# Fitting a minibinder to a staphylococcal isomerase

A histidine, able both to stack and to hydrogen-bond, sits in a loop of the target, N-(5'-phosphoribosyl)anthranilate isomerase from Staphylococcus aureus. The binder tried against this enzyme was a 77-residue, three-helix minibinder.

Target sequence: MKLKFCGFTSIEDVTAASQLPIDAIGFIHYEKSKSHQTITQIKKLASAVPEHIDKVCVVVNPDLTTIEHVLSNTPINTIQLHGTESIDFIQEIKKKYSSIKITKALAADENIIQNINKYKGFVDLFIIDTPSVSYGGTGQTYDWTILKHIKDIPYLIAGGINSENIQTVNQLKLSHQGFDLASGIEVNGRKDIEKMTAIVNIVKGDRENE

Starting binder: MTKLEEKINDLKSEFDDHFVFGMAQNDDSKEVAEKLKKFNKKQMKEKLKDELSEEEAEEIVDEILKEMVKFWEEAPQ

Predicted structure:
Amino acid sequence: MKLKFCGFTSIEDVTAASQLPIDAIGFIHYEKSKSHQTITQIKKLASAVPEHIDKVCVVVNPDLTTIEHVLSNTPINTIQLHGTESIDFIQEIKKKYSSIKITKALAADENIIQNINKYKGFVDLFIIDTPSVSYGGTGQTYDWTILKHIKDIPYLIAGGINSENIQTVNQLKLSHQGFDLASGIEVNGRKDIEKMTAIVNIVKGDRENE
Amino acid sequence: MTKLEEKINDLKSEFDDHFVFGMAQNDDSKEVAEKLKKFNKKQMKEKLKDELSEEEAEEIVDEILKEMVKFWEEAPQ
Repeated sequence: MKLKFCGFTSIEDVTAASQLPIDAIGFIHYEKSKSHQTITQIKKLASAVPEHIDKVCVVVNPDLTTIEHVLSNTPINTIQLHGTESIDFIQEIKKKYSSIKITKALAADENIIQNINKYKGFVDLFIIDTPSVSYGGTGQTYDWTILKHIKDIPYLIAGGINSENIQTVNQLKLSHQGFDLASGIEVNGRKDIEKMTAIVNIVKGDRENE
Repeated sequence: MTKLEEKINDLKSEFDDHFVFGMAQNDDSKEVAEKLKKFNKKQMKEKLKDELSEEEAEEIVDEILKEMVKFWEEAPQ
């Protein structure tokens, strides 16, 4: 199963995570995020990531100039689109940067199947994340049973995933490819090696086969 | 920093990530602020139950939500 850790802001944390058998490291380029990194900062951080780990830049409704600046100045190989980006915009990126992986984040709301069908065939991976505060009525995670209807497309589960709830998701036997974690591996705003290792052991280790 | 302070900061971080990426796609900043005012606090308080009384946890959660409401009310559309 695949594992993405996201929201890195420190070279020390990137170096620590890079020693673990994870599949992707994400950097956020979005000013409303507390984890926002400039393109210059992403260049420095992403350059410390080994070649076998995907380097993901997370953006929200960027223009093409921003995409060009990221891809020209950093070793980023994956663009994660977390806004309402159009199919035409995705096609423009792929036309100019045919080798770049595109990930699309979608909310796990009542439109999830419709939205998957909109982007299916145009993106390489989905991230299915927590919907708005009032959707579902209860909190920071969502009812993962909604994902039982999702088949035949690659997706990661995101939204409040941590060591306390990740095994509940595993028990549902969903068709997901893995998980995307940000705050669930942090202590006081920094990535925590013990939390990261615990998640790796659950997702990549013997506990996954029980 | 105390263990309680660390847990409060982690709760803030976890909750903030949830709203930044879950909300930015579909709502304007003022709609986000209105939804935060009506947020069900039960899960947030539950994460503090081992350290705080019900009343203490509610006060902390109320302060977190008040800060987030202010952030989103002041954010560009």

All structures and binding changes here were predicted, not measured. Mutations were always in the binder, and each variant was compared with its parent, the best design up to that point.

## The middle of helix 1

For F21S, the predicted outcome was no change in affinity. The starting binder had no reliable docking position, and trading this helix 1 ring for a small hydroxyl did not supply one.

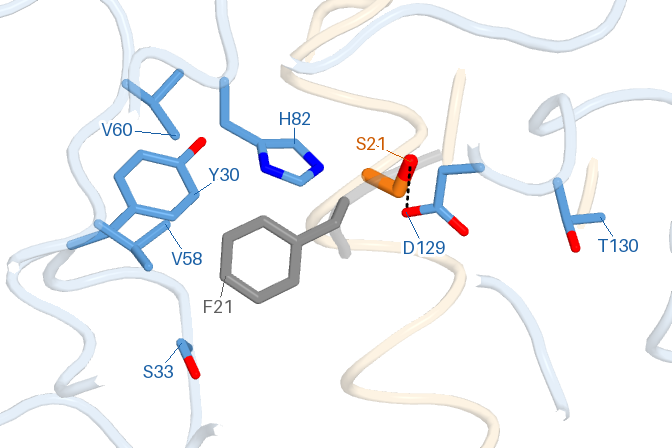
F21S near target Y30, V58, V60, H82 and D129, with the old side chain gray, the new one orange and target residues blue. The close-ups each come from a single predicted structure, whose polar contacts are dashed; the description keeps to bonds found in a majority of the models.

With F21K applied, binding presumably stayed just as poor. A long, positive side chain at the same spot also left the binder's placement uncertain.

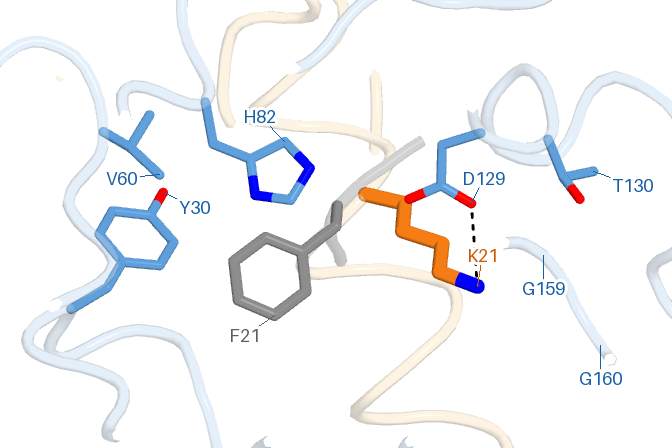
F21K near target Y30, V60, H82 and D129.

After D17W, the binder was predicted to hold on as poorly as its parent. Replacing an acid with a large aromatic, one turn earlier, yielded no trustworthy contacts.

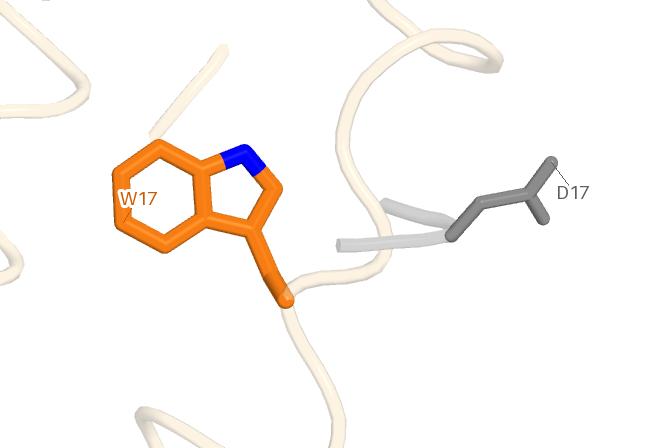
D17W, with the old binder laid onto the new pose and no target residue close enough to draw.

## Helix 2 and the length of helix 1

The modelled grip of M44Q stayed about the same. Making this helix 2 position more polar left the docking unresolved, so the starting design remained the parent.

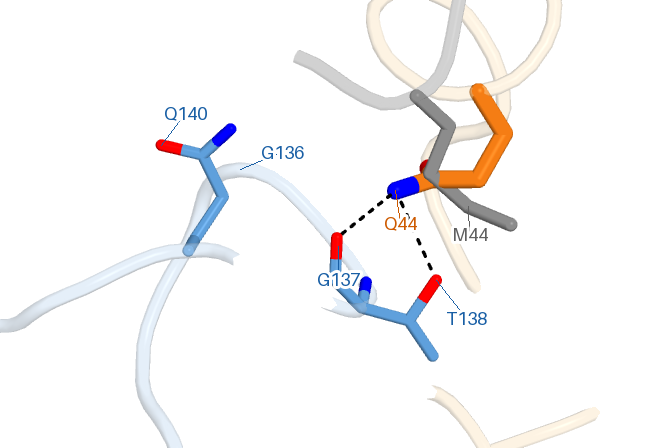
M44Q near target G136, G137, T138 and Q140.

In simulations, N9L/F15Q/V20Y was predicted to bind more favorably and became the parent. A definite pose emerged, with binder L9 against target N188 and binder Y20 against target S33 and K34. Binder Q15 made no lasting contact. The tyrosine's broad ring may have helped seat helix 1, but no mutation here was tested alone.

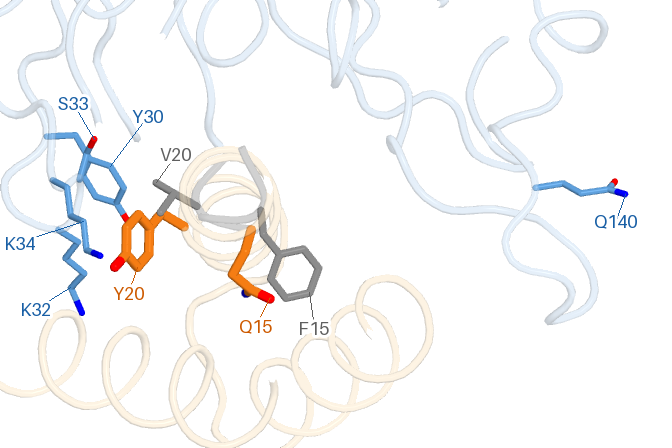
V20Y and F15Q with target Y30, K32, S33, K34 and Q140.

## The pocket around target H82

For F21S on this parent, the predicted outcome was a large gain of affinity, and the mutation was kept. Binder F21 had rested against target I28, V58, V60 and H82, whereas the serine hydrogen-bonded to target H82 and D129. Binder Y20 traded target K34 for I28 and Y30. The gain came even though binder A24 lost target Y30 and binder D17 approached another acid, target E186.

A small hydroxyl probably suited the pocket's polar pair in this pose. The same mutation had done nothing for the starting design, so its value depended on the surrounding sequence.

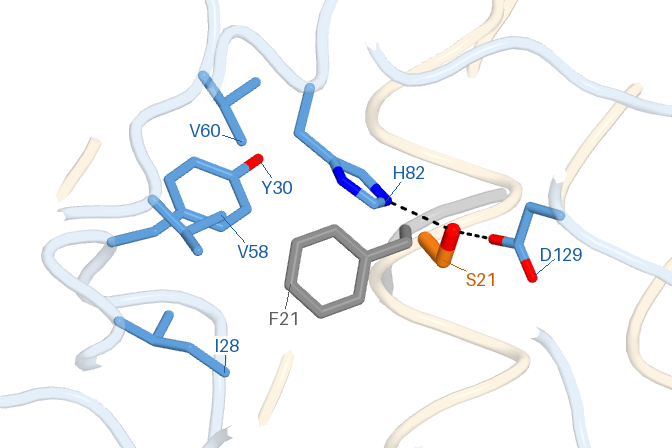
F21S among target I28, Y30, V58, V60, H82 and D129.

With D17E/S21F/N26R applied, binding was presumably much reduced. In the parent, binder D17 lay near target E186, binder S21 bonded to the polar pair, and binder loop residue N26 grazed target V133. The variant no longer docked convincingly. Losing the serine was a plausible cause, though not an isolated one.

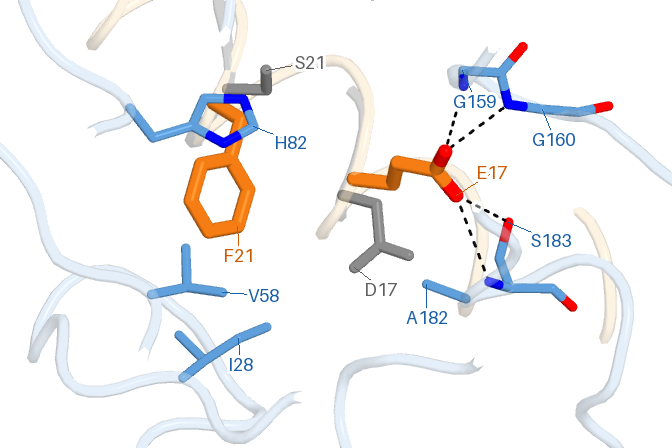
S21F and D17E with target I28, V58, H82, A182 and S183.

After Q25M/E51D/W72Y, the binder was predicted to hold on far more loosely. At the end of helix 1, Q25 had lain against target H82 and A107; methionine touched target A105, L106 and A107 but left the histidine. On helix 3, the smaller Y72 kept tryptophan's contacts with target K32 but lost target Y30. Binder position 51 had no steady contact either way. The salt bridge from binder D16 to target K34 also disappeared, and these losses apparently outweighed new contacts elsewhere along helix 1.

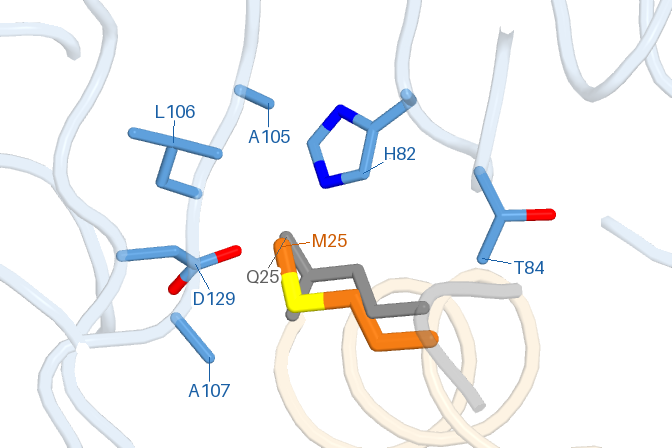
Q25M beside target H82, A105, L106, A107 and D129.

The computed grip of Q25L/F39T/A75Y loosened sharply, leaving no dependable pose. Besides replacing the glutamine beside target H82, this removed a helix 2 ring from target P131 and G137 and enlarged a loop alanine that touched target K32. Either lost packing or crowding could have been responsible.

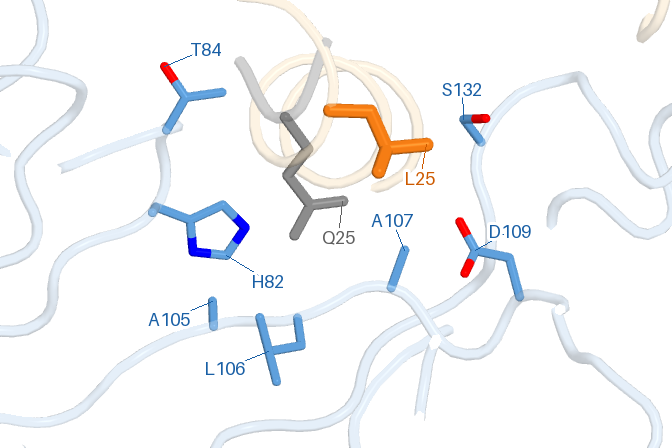
Q25L beside target H82, T84, A105, L106 and A107.

## The flanking loops at target Y30 and P131

In simulations, Y20V/A33L/F39I was predicted to bind about as favorably as the parent and was not adopted. Binder V20 still touched target Y30 and S33 but no longer reached I28. Binder I39 lost the phenylalanine's packing, and binder position 33 stayed out of contact. Meanwhile, binder Q25 gained hydrogen bonds to target H82 and the A107 backbone, as did binder D17 to target S183. These may have offset the lost rings.

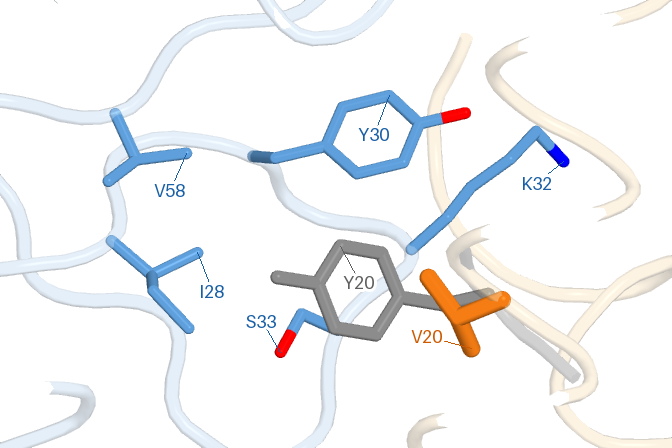
Y20V near target I28, Y30, K32, S33 and V58.

For H18Q/Y20V/F71R, the predicted outcome was a large loss of affinity, with no credible docking. Binder H18 had only brushed target P131, while F71 on helix 3 had lain along target K32, S33 and K34. Since Y20V had just been tolerated in other company, a reasonable suspect was the arginine, which put positive charge beside those lysines.

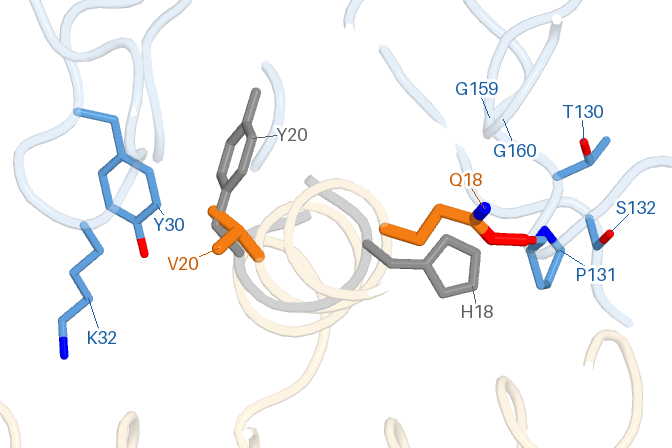
Y20V and H18Q with target Y30, K32, T130, P131 and S132.

With Q43E applied, binding was presumably far weaker. This helix 2 glutamine had only skimmed target Q140, yet turning its amide into an acid cost the binder its defined pose. The added charge may have been unwelcome, but so light a contact did not explain the size of the loss.

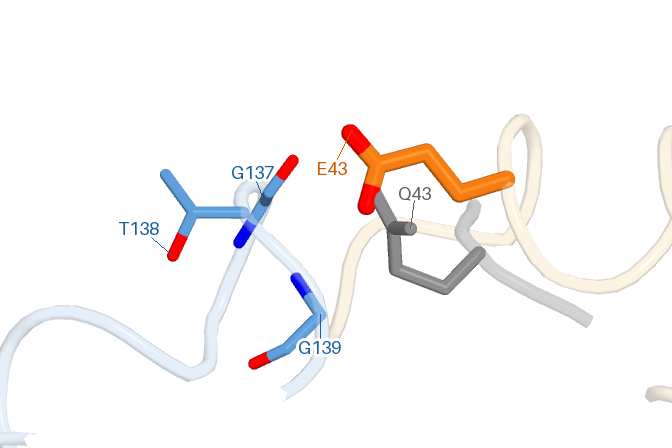
Q43E near target G137, T138 and G139, with the old binder laid onto the new pose.

## The strand at target A105 to A107

After Y20V/Q25M/W72Y, the modelled binder held on much more loosely, and its pose shifted. Binder V20 lost target I28, and binder M25 again lay along the strand without touching target H82. Binder Y72 kept only a glancing contact with target K32. New polar contacts, including a salt bridge from binder D17 to target K34, evidently did not compensate. Q25M and W72Y appeared only together, so their effects could not be separated.

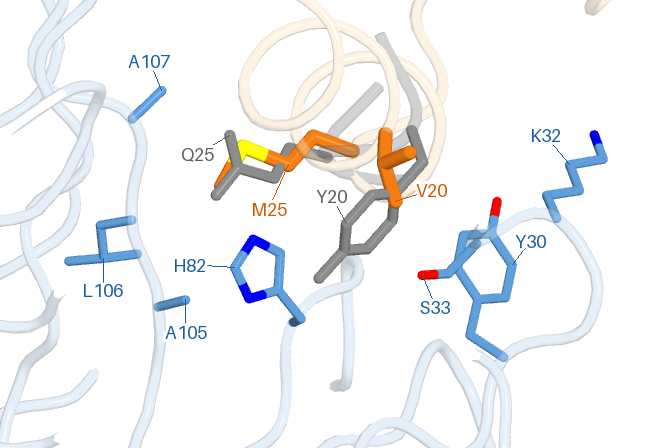
Q25M and Y20V with target Y30, S33, H82, A105, L106 and A107.

The predicted grip of Q25Y loosened. The tyrosine looked well connected: it kept glutamine's packing partners, added target A105, L106 and D129, and hydrogen-bonded to target H82 and D129. However, binder S21 lost its own bond to target D129, and binder F39 came off target P131. The ring probably competed with the serine, a reminder to check what a new contact displaces.

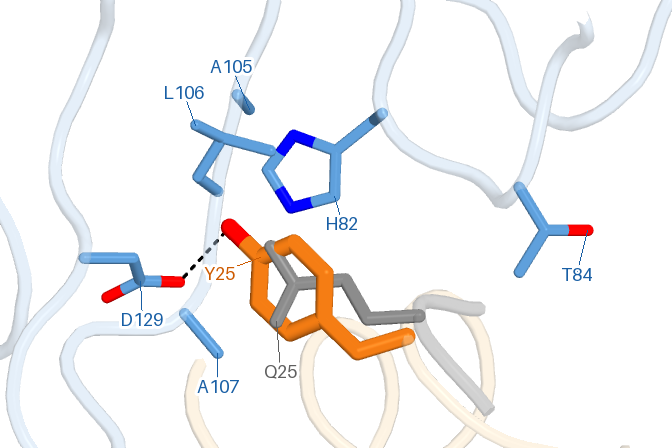
Q25Y beside target H82, A105, L106, A107 and D129.

## The loops at target Y142 and N188

In simulations, L9N/H18N/K42A was predicted to bind more favorably and became the parent. Each position had made only marginal contact before. Binder N9, the starting residue restored, hydrogen-bonded to target N188, which leucine had merely brushed. Binder N18 settled against target P131 and hydrogen-bonded to target Y142. On helix 2, A42 sat against target G139, where lysine had grazed target T138.

Binder E14 also bonded to target Y142, binder N26 and V32 met target V133, and binder D17 was no longer close to target E186. Shorter or more polar side chains may have allowed a closer fit, though the credit belonged to the set.

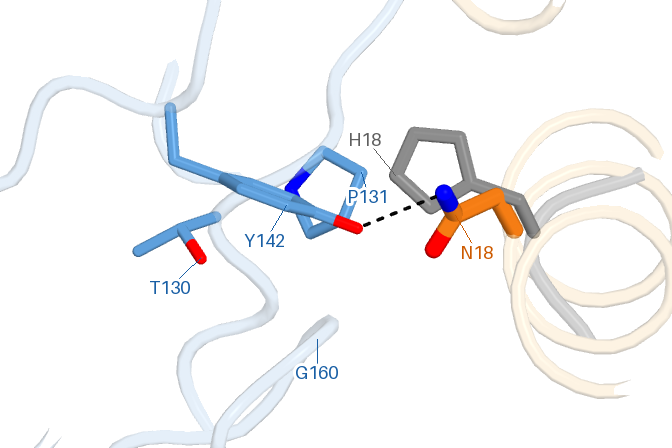
H18N with target T130, P131, Y142 and G160.

## Helix 1 across the pocket

For D17E/S21F/Q25L, the predicted outcome was essentially no change in affinity, so the parent stayed. Binder E17 kept aspartate's bond to the target S183 backbone and added one to its side chain. Binder F21 exchanged serine's hydrogen bonds for packing against target I28, V58 and H82, while binder L25 kept target H82 and A107 and added A105, L106 and D129. The bonds from binder E14 and N18 to target Y142 were lost, as was the salt bridge from binder D10 to target K195.

Extra packing apparently balanced the lost polar contacts. Each of these mutations had appeared in a variant predicted to be far worse, so those results had not ruled them out individually.

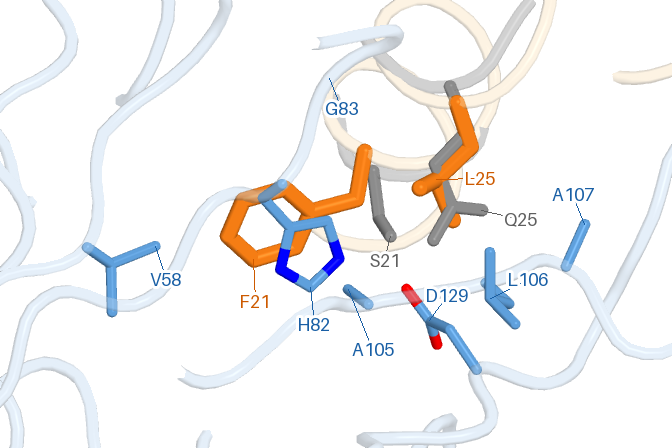
Q25L and S21F with target V58, H82, A105, L106, A107 and D129.

With S21K/A24Q/K35Y applied, binding was presumably greatly reduced, and no reliable pose remained. Binder S21 had bonded to target H82 and D129, binder A24 had nestled against target V60, and binder K35 had skimmed target V133, G136 and G137. Lengthening both small helix 1 residues may have overfilled the pocket, although the tyrosine could also have contributed.

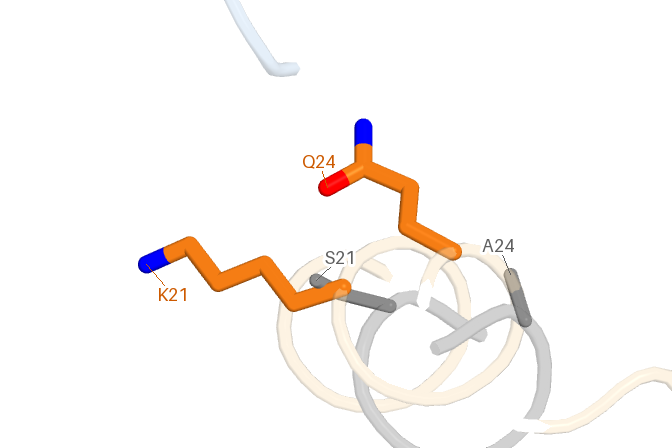
A24Q and S21K, with the old binder laid onto the new pose and no target residue close enough to draw.

## The whole interface

The best design was the L9N/H18N/K42A variant, which differed from the start by F15Q/H18N/V20Y/F21S/K42A. It docked confidently and was predicted to bind far better than the starting design.

Final binder: MTKLEEKINDLKSEQDDNFYSGMAQNDDSKEVAEKLKKFNKAQMKEKLKDELSEEEAEEIVDEILKEMVKFWEEAPQ

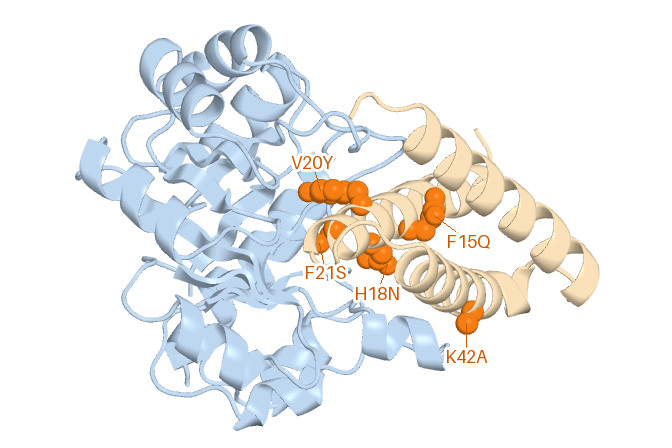
The final complex, with the target pale blue, the binder pale orange and side chains that differ from the start as orange spheres.

The predictions favored a binder whose first helix carried a small hydroxyl at 21 for target H82 and D129, the only gain traced to a single mutation. Beside it sat alanine at 24 and glutamine at 25. Phenylalanine at 21 with leucine at 25 and glutamate at 17 was a comparable alternative. Along the same helix, the preferred design used polar side chains: N9 for target N188, E14 and N18 for target Y142, and the acids D10 and D16 for target K195 and K34.

On the flanks, it placed aromatics at binder 20, 71 and 72 against the target stretch from I28 to K34. Binder F39, a small A42 and a neutral Q43 met the target stretch from P131 to Y142. The rings at 20 and 39 were dispensable in one combination.

The clearest things to avoid, by these predictions, were glutamate at binder 43 and tyrosine at 25 alongside S21. Combined mutations also argued, less directly, against long side chains at 21 and 24 together, arginine at 71, and methionine at 25 paired with a smaller ring at 72.